Interviewer: A tyrosine beside an arginine is the landmark of this site on the target, a DnaB-like helicase N-terminal domain-containing protein from Bacillaceae.
The target's sequence: MQNNYNDVYNIEAEQVVLGCILQKPELIKDATVKSEEFSWEKHQIIFKSMKALDKDGEPIDYVTLVSKLGNIKIEQIGGVSYLQQLGESVPSVEHLLHSYRIGLNITKRE
The starting binder, a 70-residue minibinder: DPPFDMIDYFDEIAKRAEQTGNPEIKKLLPEFIEAAEALKKDPNNKELQDELIRIFLKLAMALIKDRKKQ

This is the structural model for those sequences.
């Protein structure tokens, strides 16, 4: 009751941050959130790996993340399929424009 | 087909902005709407596509940091 409502929406916010970086890896430079600010441990693990790749000058993608994480951490985050879900949770702008009117119509209708 | 998650999440951000008064979210929400309108008129514009995703990232980070203030 108390912060479970906020926890659900904050988890989705964490998924959006990670997914945006997966779609446009250069956004890691704009991500001012700290890994400790993620409430879900699996998201902290993923974000730390993204930051490590960036610090080493390596690209951020599914292949490099899987390699950086290793087998144990891949299991901890729910497998490679979880990384794929994160990238797919932020739909392409073209898909949004094709299927729906984003932002503008939702805000004005409320 | 998972492309609806972004719209559902955006609707919740708009509701929180009206309720909580979080100044970062209130600032970013009209910027997101303006970028989306501009992209609608020029959908292949990569600068507008990148700006929209960047604003979406900022909105998500603002929600994460807003929880930490609790």
């Amino acid at each position: 009751m108390q912060n479970n409502y906020n926890d659900v929406y904050n988890i989705e916010a964490e998924q959006v941050v990670l997914g945006c970086i997966l779609q446009k890896p250069e956004l890691i430079k704009d991500a001012t959130v700290k890994s400790e600010e993620f409430s879900w441990e699996k998201h902290q693990i993923i974000f730390k790996s993204m930051k490590a790749l960036d610090k080493d000058g390596e690209p951020i993608d599914y292949v490099t993340l899987v390699s950086k994480l290793g087998n144990i951490k891949i299991e901890q985050i729910g497998g490679v399929s979880y990384l794929q879900q994160l990238g797919e949770s932020v739909p392409s702008v073209e898909h949004l424009l094709h299927s729906y009117r984003i932002g503008l119509n939702i805000t004005k209708r409320e | 087909d998972p492309p609806f998650d972004m719209i559902d999440y955006f609707d919740e951000i708009a509701k929180r902005a009206e309720q909580t008064g979080n100044p970062e979210i209130k600032k970013l929400l009209p910027e997101f709407i303006e970028a989306a309108e501009a992209l609608k008129k020029d959908p292949n514009n990569k600068e507008l596509q990148d700006e929209l995703i960047r604003i979406f990232l900022k909105l998500a980070m603002a929600l994460i940091k807003d929880r930490k203030k609790q």
The landmark is the target's Tyr100, next to Arg101. What does it offer, and how does the binder sit?

Designer: Tyr100 offers an aromatic ring and a polar hydroxyl, and Arg101 adds positive charge. The binder lays three helices on the target. In the starting model, Ile7 on helix 1 contacts Tyr100, helix 2 lies near Val93, Leu97 and Leu104, and helix 3 runs from Lys24 past Val16 to Thr32 and Val33. All of this is computed, not measured: the structures are modelled, and every effect on binding comes from a structure prediction model's scoring of the interface.

Interviewer: The first step is L39V, on helix 2, where Leu39 contacts the target's Val93 and Leu97. Is the variant predicted to bind less well than the parent sequence?

Designer: No, comparable binding is predicted, so the parent sequence stays. Val39 keeps Leu97 but loses Val93, as expected of a shorter side chain. Elsewhere, Arg16 gains a hydrogen bond to Asn10, Phe32 reaches Leu96 and Ile33 reaches Tyr100, which may compensate.

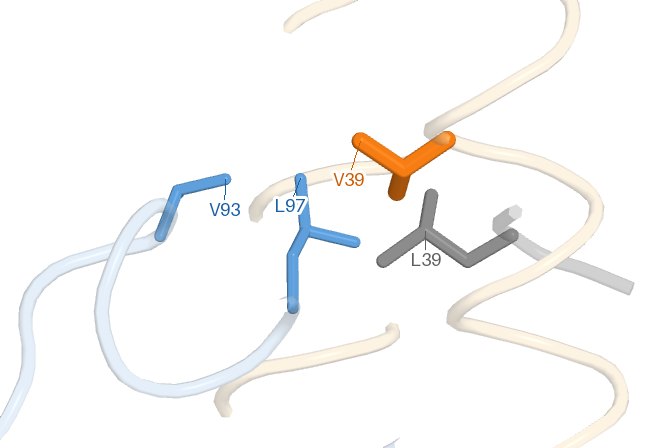
L39V beside the target's Val93 and Leu97, with the old side chain in gray, the new one in orange and the target's residues in blue. The close-ups each come from a single predicted structure, whose polar contacts are dashed; the text counts only contacts that most of the models share.

Interviewer: Next is I33A, also on helix 2. Ile33 rests against the target's Leu104 and Thr107. Does the substitution raise predicted binding?

Designer: It doesn't; predicted binding is flat, and the parent sequence is unchanged. Ala33 touches Tyr100 instead, and Phe56 gains Pro91. The small nonpolar side chain probably still suits this greasy patch, though it fills less of it.

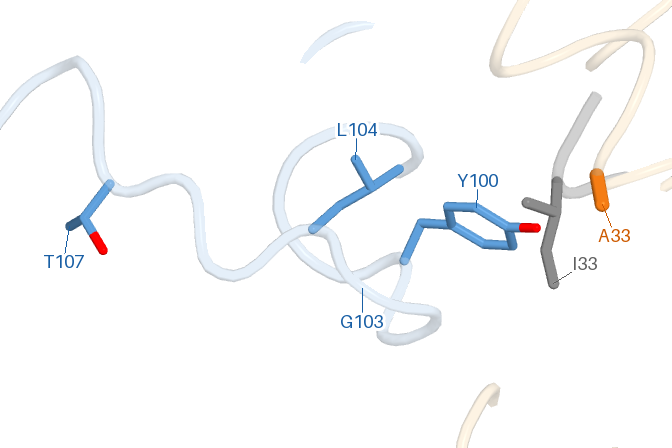
I33A near the target's Tyr100, Gly103, Leu104 and Thr107.

Interviewer: Now F10L/R54I/F56L. Phe10, on helix 1, only grazes the target's Gly103. On helix 3, Arg54 contacts Leu27 and forms a salt bridge with Asp30, while Phe56 contacts Val16 and Val90. Does the variant weaken or strengthen the modelled association?

Designer: Neither, so it isn't carried forward. Leu10 grazes Ser99, Ile54 keeps Leu27 but gives up the salt bridge, and Leu56 keeps Val16 and trades Val90 for Cys20. The binder's Glu37 also reaches Tyr100. Retained nonpolar contact may offset the lost charge pair, but the three changes can't be separated.

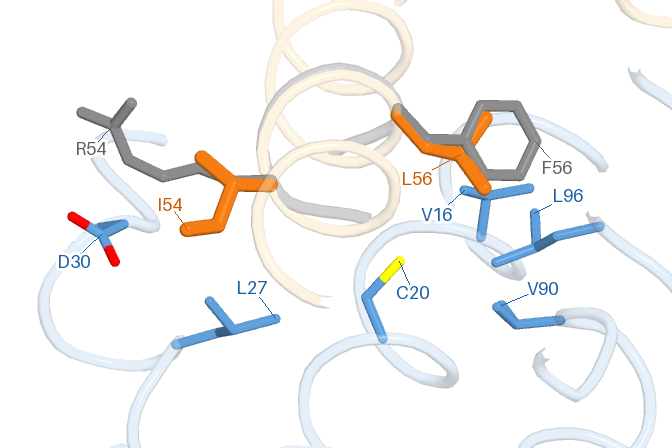
R54I and F56L near the target's Val16, Cys20, Leu27, Asp30, Val90 and Leu96.

Interviewer: The next step is A36L/L52I/I64R. Ala36, on helix 2, has no steady contact. On helix 3, Leu52 grazes the target's Val93, and Ile64 contacts Ala13, Glu14 and the target's Glu37. Is the predicted binding weaker than the parent sequence gives?

Designer: Yes, the predicted binding is far weaker, and the parent sequence stands. Yet Arg64 pairs with the target's Glu37 through a salt bridge and a hydrogen bond to its backbone, and still touches Glu14. Leu36 meets Tyr100, and Ile52 grazes Leu96. The cost may lie in the shifted pose: Arg64 loses Ala13, Met61 loses Val33, and Lys65 loses its hydrogen bond to Thr32. Which substitution is to blame stays open.

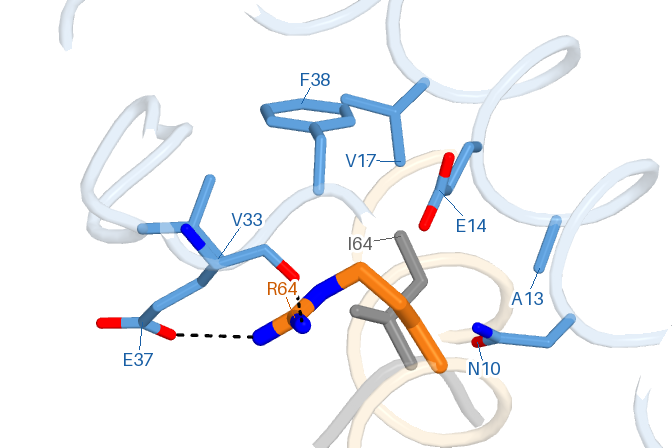
I64R among the target's Asn10, Ala13, Glu14, Val17, Val33, Glu37 and Phe38.

Interviewer: M61N comes next. Met61, on helix 3, lies against the target's Ala31 and Val33. Does this one raise predicted binding?

Designer: It doesn't; binding is computed as flat, and the parent sequence remains. Asn61 keeps Ala31 and hydrogen-bonds to Thr32 and to the backbone of Thr32 and Val33, but its packing on Val33 is gone. Around it, Ile33 gains Tyr100, Ile64 gains Val33, and Lys65 swaps its Thr32 hydrogen bond for a salt bridge with the target's Glu37. Leu57 loses Val17. The polar gains perhaps only repay the lost nonpolar contact.

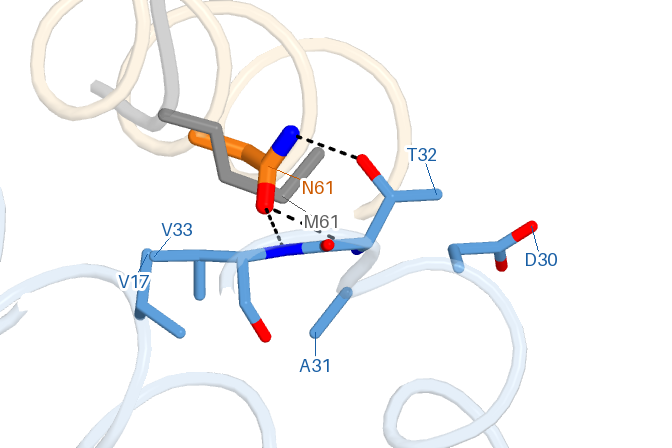
M61N near the target's Val17, Asp30, Ala31, Thr32 and Val33.

Interviewer: P3T is in the loop before helix 1, where Pro3 has no steady contact with the target. Does it weaken or strengthen the predicted association?

Designer: It does neither, and the parent sequence is kept. Thr3 makes no steady contact either. Arg16 gains a hydrogen bond to Asn6, but a position this far from the target probably has little direct influence.

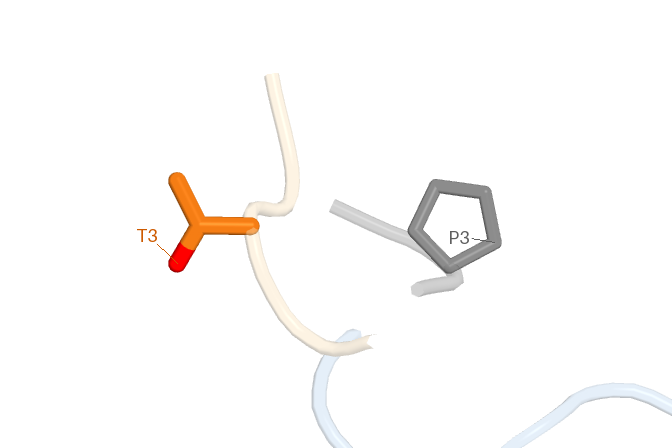
P3T, with the old binder laid onto the new pose and no target residue close enough to be drawn.

Interviewer: L52I now stands alone. Leu52, on helix 3, grazes the target's Val93. Is the variant predicted to bind less well than the parent sequence?

Designer: No, comparable binding is predicted, and nothing is carried forward. Ile52 grazes Leu96 instead. Swapping one nonpolar side chain for another of equal size likely changes little here. It also suggests that L52I alone doesn't account for the earlier large predicted loss.

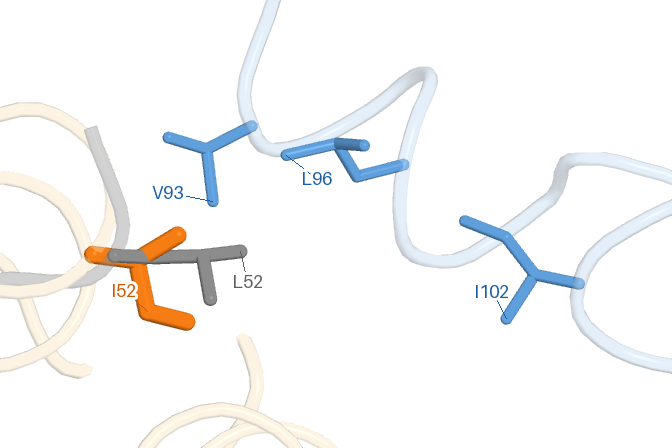
L52I near the target's Val93, Leu96 and Ile102.

Interviewer: The same substitution returns in D1T/I33W/L52I. Asp1, in the leading loop, grazes the target's His95, Ile33 touches Leu104 and Thr107, and Leu52 grazes Val93. Does the combination raise predicted binding?

Designer: No, the prediction is flat, so the parent sequence holds. Thr1 has no steady contact, Trp33 meets Tyr100, and Ile52 grazes Leu96. Ile7 also gains Ser99. Trp33 offers a ring to Tyr100 but gives up the two older contacts, which may be why nothing is gained overall.

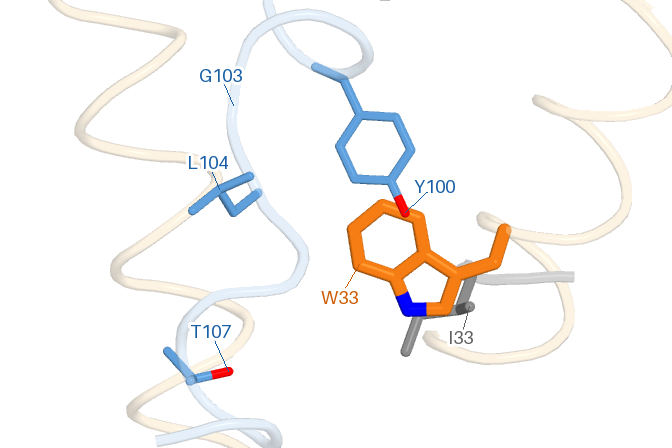
I33W near the target's Tyr100, Gly103, Leu104 and Thr107.

Interviewer: F4M/E12R/L52A follows. Phe4, in the leading loop, has no steady contact. The binder's Glu12, on helix 1, lies against the target's Tyr9, and Leu52 grazes Val93. Weaker or stronger, by prediction?

Designer: Neither, and the parent sequence stays in place. The pose shifts. Met4 and Ala52 make no steady contact, while the binder's Arg12 forms a salt bridge with the target's Glu12. Met6 also gains Ser89. Opposite charges suit each other there, but the new pair brings no predicted net benefit in this combination.

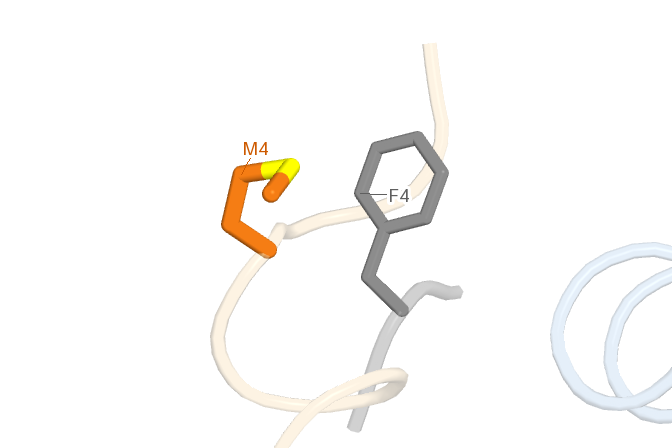
F4M, with the old binder laid onto the new pose and no target residue close enough to be drawn.

Interviewer: E12R appears again in E12R/K15A/E37Q. The binder's Glu12 contacts the target's Tyr9, Lys15 on helix 1 grazes Glu110, and the binder's Glu37 on helix 2 grazes Lys108. Is this variant predicted to be a poorer binder than the parent sequence?

Designer: No, about equal binding is predicted, and the parent sequence is retained. Arg12 keeps Tyr9 and again pairs with the target's Glu12. Ala15 grazes Arg109, and Gln37 touches nothing steadily. In the shifted pose, Met6 gains Val90, Ile33 gains Ile106, and the binder's Tyr9 hydrogen-bonds to the backbone of Ala13. Leu39, however, loses both Val93 and Leu97, so gains and losses may cancel.

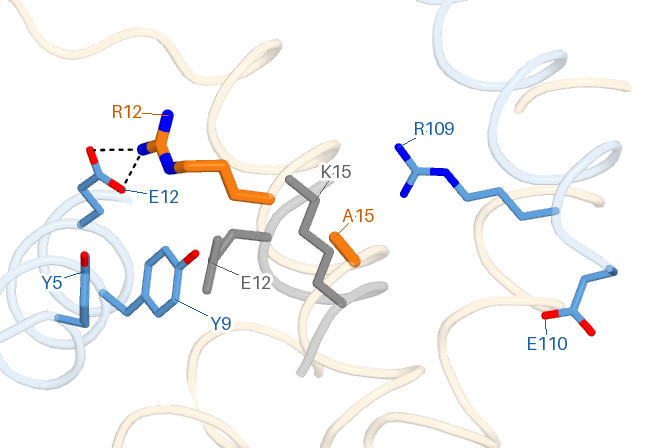
E12R and K15A near the target's Tyr5, Tyr9, Glu12, Arg109 and Glu110.

Interviewer: Y9M replaces the binder's Tyr9, on helix 1, which contacts the target's Ala13. Does it raise predicted binding?

Designer: It doesn't; the forecast is level, and the parent sequence is unaltered. Met9 touches Glu12 and Val16 rather than Ala13. One nonpolar contact replaces another, which fits an even result.

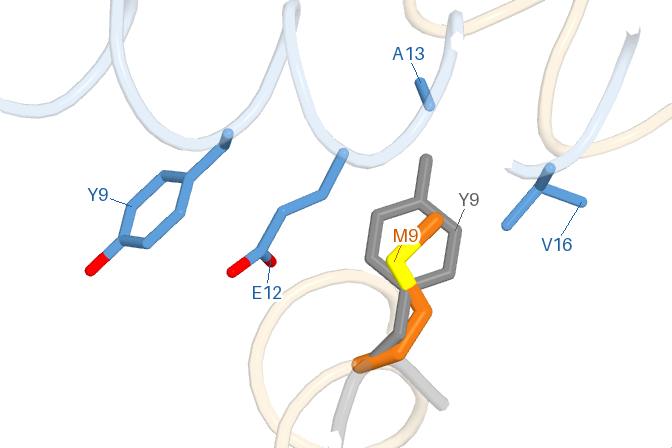
Y9M near the target's Tyr9, Glu12, Ala13 and Val16.

Interviewer: Y9M then joins two others in F4M/Y9M/L57K. Phe4 has no steady contact, the binder's Tyr9 touches Ala13, and Leu57 on helix 3 packs against Val17, Leu27 and Asp30. Does this weaken or strengthen the modelled association?

Designer: Neither, so the parent sequence is still the one to beat. Met4 now reaches Glu12 and Val16, Met9 keeps Ala13, and Lys57 touches Cys20 and Leu27 but not Val17 or Asp30. Ile7 gains Ser99, Phe10 gains Leu96, and Asp11 gains a backbone-to-backbone hydrogen bond with Gly103. Arg54 loses its salt bridge with Asp30. New contacts on helix 1 may balance losses on helix 3.

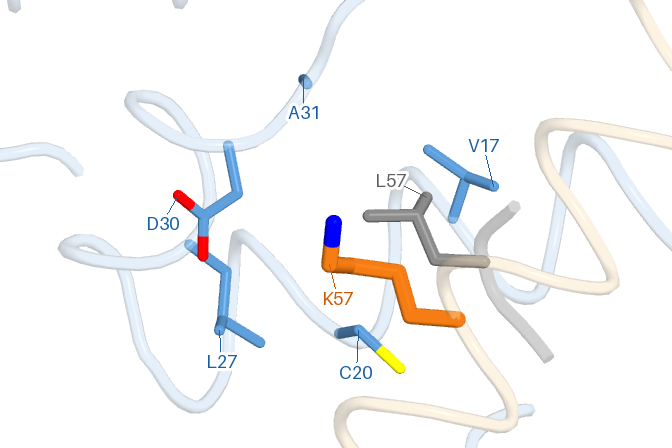
L57K near the target's Val17, Cys20, Leu27, Asp30 and Ala31.

Interviewer: N44I is in the loop between helices 2 and 3, where Asn44 has no steady contact. Is the predicted binding weaker?

Designer: No, comparable binding is predicted, with no change to the parent sequence. Ile44 makes no steady contact either, though Ile33 gains Tyr100. A nonpolar side chain with nothing to pack against on the target probably adds little.

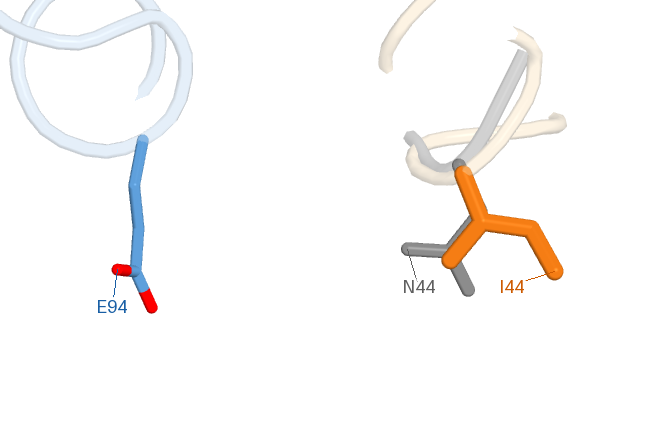
N44I, with the target's Glu94 drawn.

Interviewer: Next, Y9F/M61E/R67A. The binder's Tyr9 touches Ala13, Met61 packs on Ala31 and Val33, and Arg67, on helix 3, packs on the target's Asn10. Does the trio raise predicted binding?

Designer: It does, and this variant becomes the parent sequence. Phe9 contacts Glu12, Ala13 and Val16. Glu61 keeps Ala31 and Val33 while hydrogen-bonding to Thr32 and to the backbone of Thr32 and Val33. Ala67 only grazes Asn10. Lys58 gains a hydrogen bond to the backbone of Asp30 and Lys65 packs on Thr32, while Leu57 loses Val17. Glu61 may help by adding polar contacts without losing the nonpolar ones, but no variant isolates any of the three.

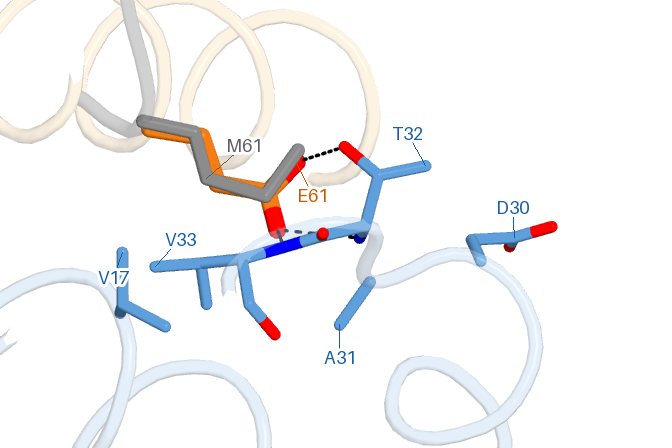
M61E near the target's Val17, Asp30, Ala31, Thr32 and Val33.

Interviewer: From that new parent sequence, D1S changes the first loop residue. Asp1 has no steady contact here. Is the predicted association weaker or stronger?

Designer: Stronger, by prediction, and D1S is carried forward into the parent sequence. Ser1 also makes no steady contact. Lys40 gains Tyr100 and Phe9 loses Val16, but these contacts don't really explain the improvement.

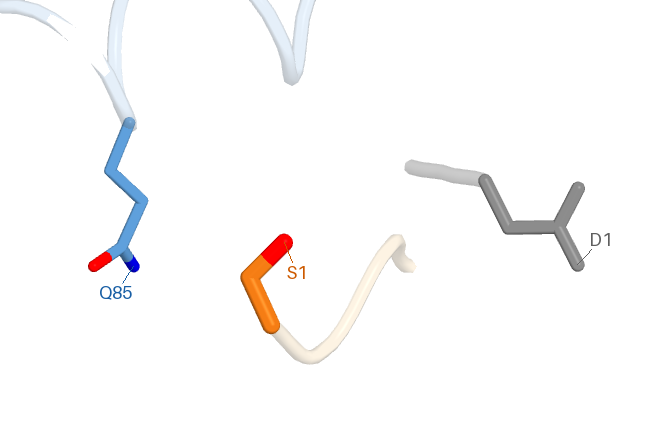
D1S, with the old binder laid onto the new pose and the target's Gln85 drawn.

Interviewer: Then D11E/A36Q/E37K. Asp11, on helix 1, shares a backbone-to-backbone hydrogen bond with Gly103. On helix 2, Ala36 now packs on Tyr100, and the binder's Glu37 hydrogen-bonds to Tyr100 and forms a salt bridge with Arg101. Is this variant predicted to bind less well than the parent sequence?

Designer: Yes, the predicted binding is weaker, so the parent sequence stays. Glu11 picks up a salt bridge with Arg101, but Gln36 only grazes Leu96, Leu97, Ser99 and Gly103, and Lys37 has no steady contact. The pose shifts: Phe9 gains Val16 and Phe10 gains Ile102, while Phe4 loses Val16 and Ile7 loses Ser99 and Ile102. Putting positive charge near Arg101 is a plausible cost, though the three changes arrive together.

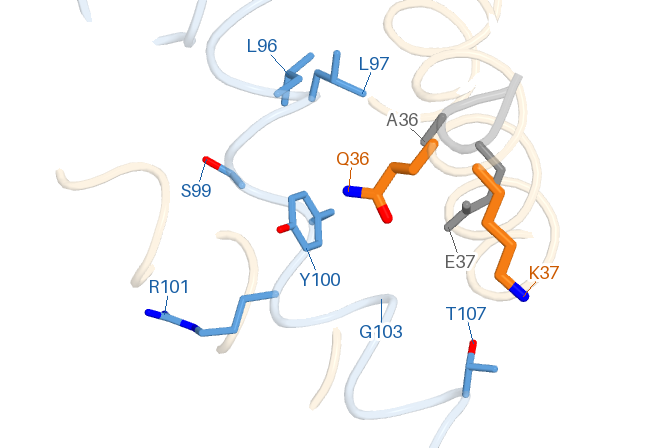
A36Q and E37K near the target's Leu96, Leu97, Ser99, Tyr100, Arg101, Gly103 and Thr107.

Interviewer: Which design ends up best?

Designer: The one carrying D1S/Y9F/M61E/R67A relative to the start. It is predicted to bind far better than the starting design, with a confident modelled interface.
The final sequence: SPPFDMIDFFDEIAKRAEQTGNPEIKKLLPEFIEAAEALKKDPNNKELQDELIRIFLKLAEALIKDAKKQ

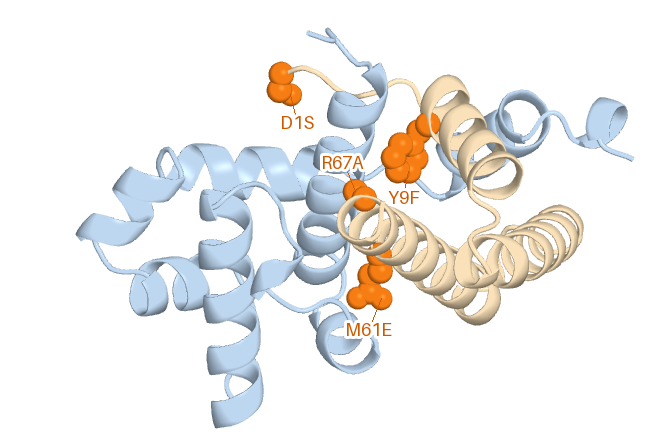
The whole final complex, with the target in pale blue, the binder in pale orange and the side chains that differ from the start as orange spheres.

Interviewer: So what does this target want from a binder?

Designer: The predictions favor nonpolar side chains across the middle. In the final model, Ile7, Phe10, Phe32 and Ile33 cover the region around Tyr100 and Leu104, Leu39 covers Val93 and Leu97, and Phe56, Leu57 and Ala60 cover the stretch from Ala13 to Leu27. Exact shape matters less at some positions: 33 tolerates alanine, and 39 tolerates valine.

Polar groups belong at the edges. Position 61 does best with a side chain that packs on Ala31 and Val33 and also hydrogen-bonds around Thr32. Glutamate does both in the final model, whereas asparagine loses Val33 and gives no predicted gain. At position 9, phenylalanine sits in the improved combination, while methionine stays level. Neither Glu61 nor Phe9 has been tested alone.

Near Tyr100 and Arg101, a small residue at 36 and an acidic one at 37 look sensible. Both larger side chains tried at 36 came in losing combinations, as did lysine at 37, although glutamine at 37 was neutral in the earlier parent sequence. It is also prudent to avoid arginine at 64, despite its attractive salt bridge, with the same doubt about its companions. Finally, serine at position 1 is favored on its own evidence, but the contacts give no clear reason why.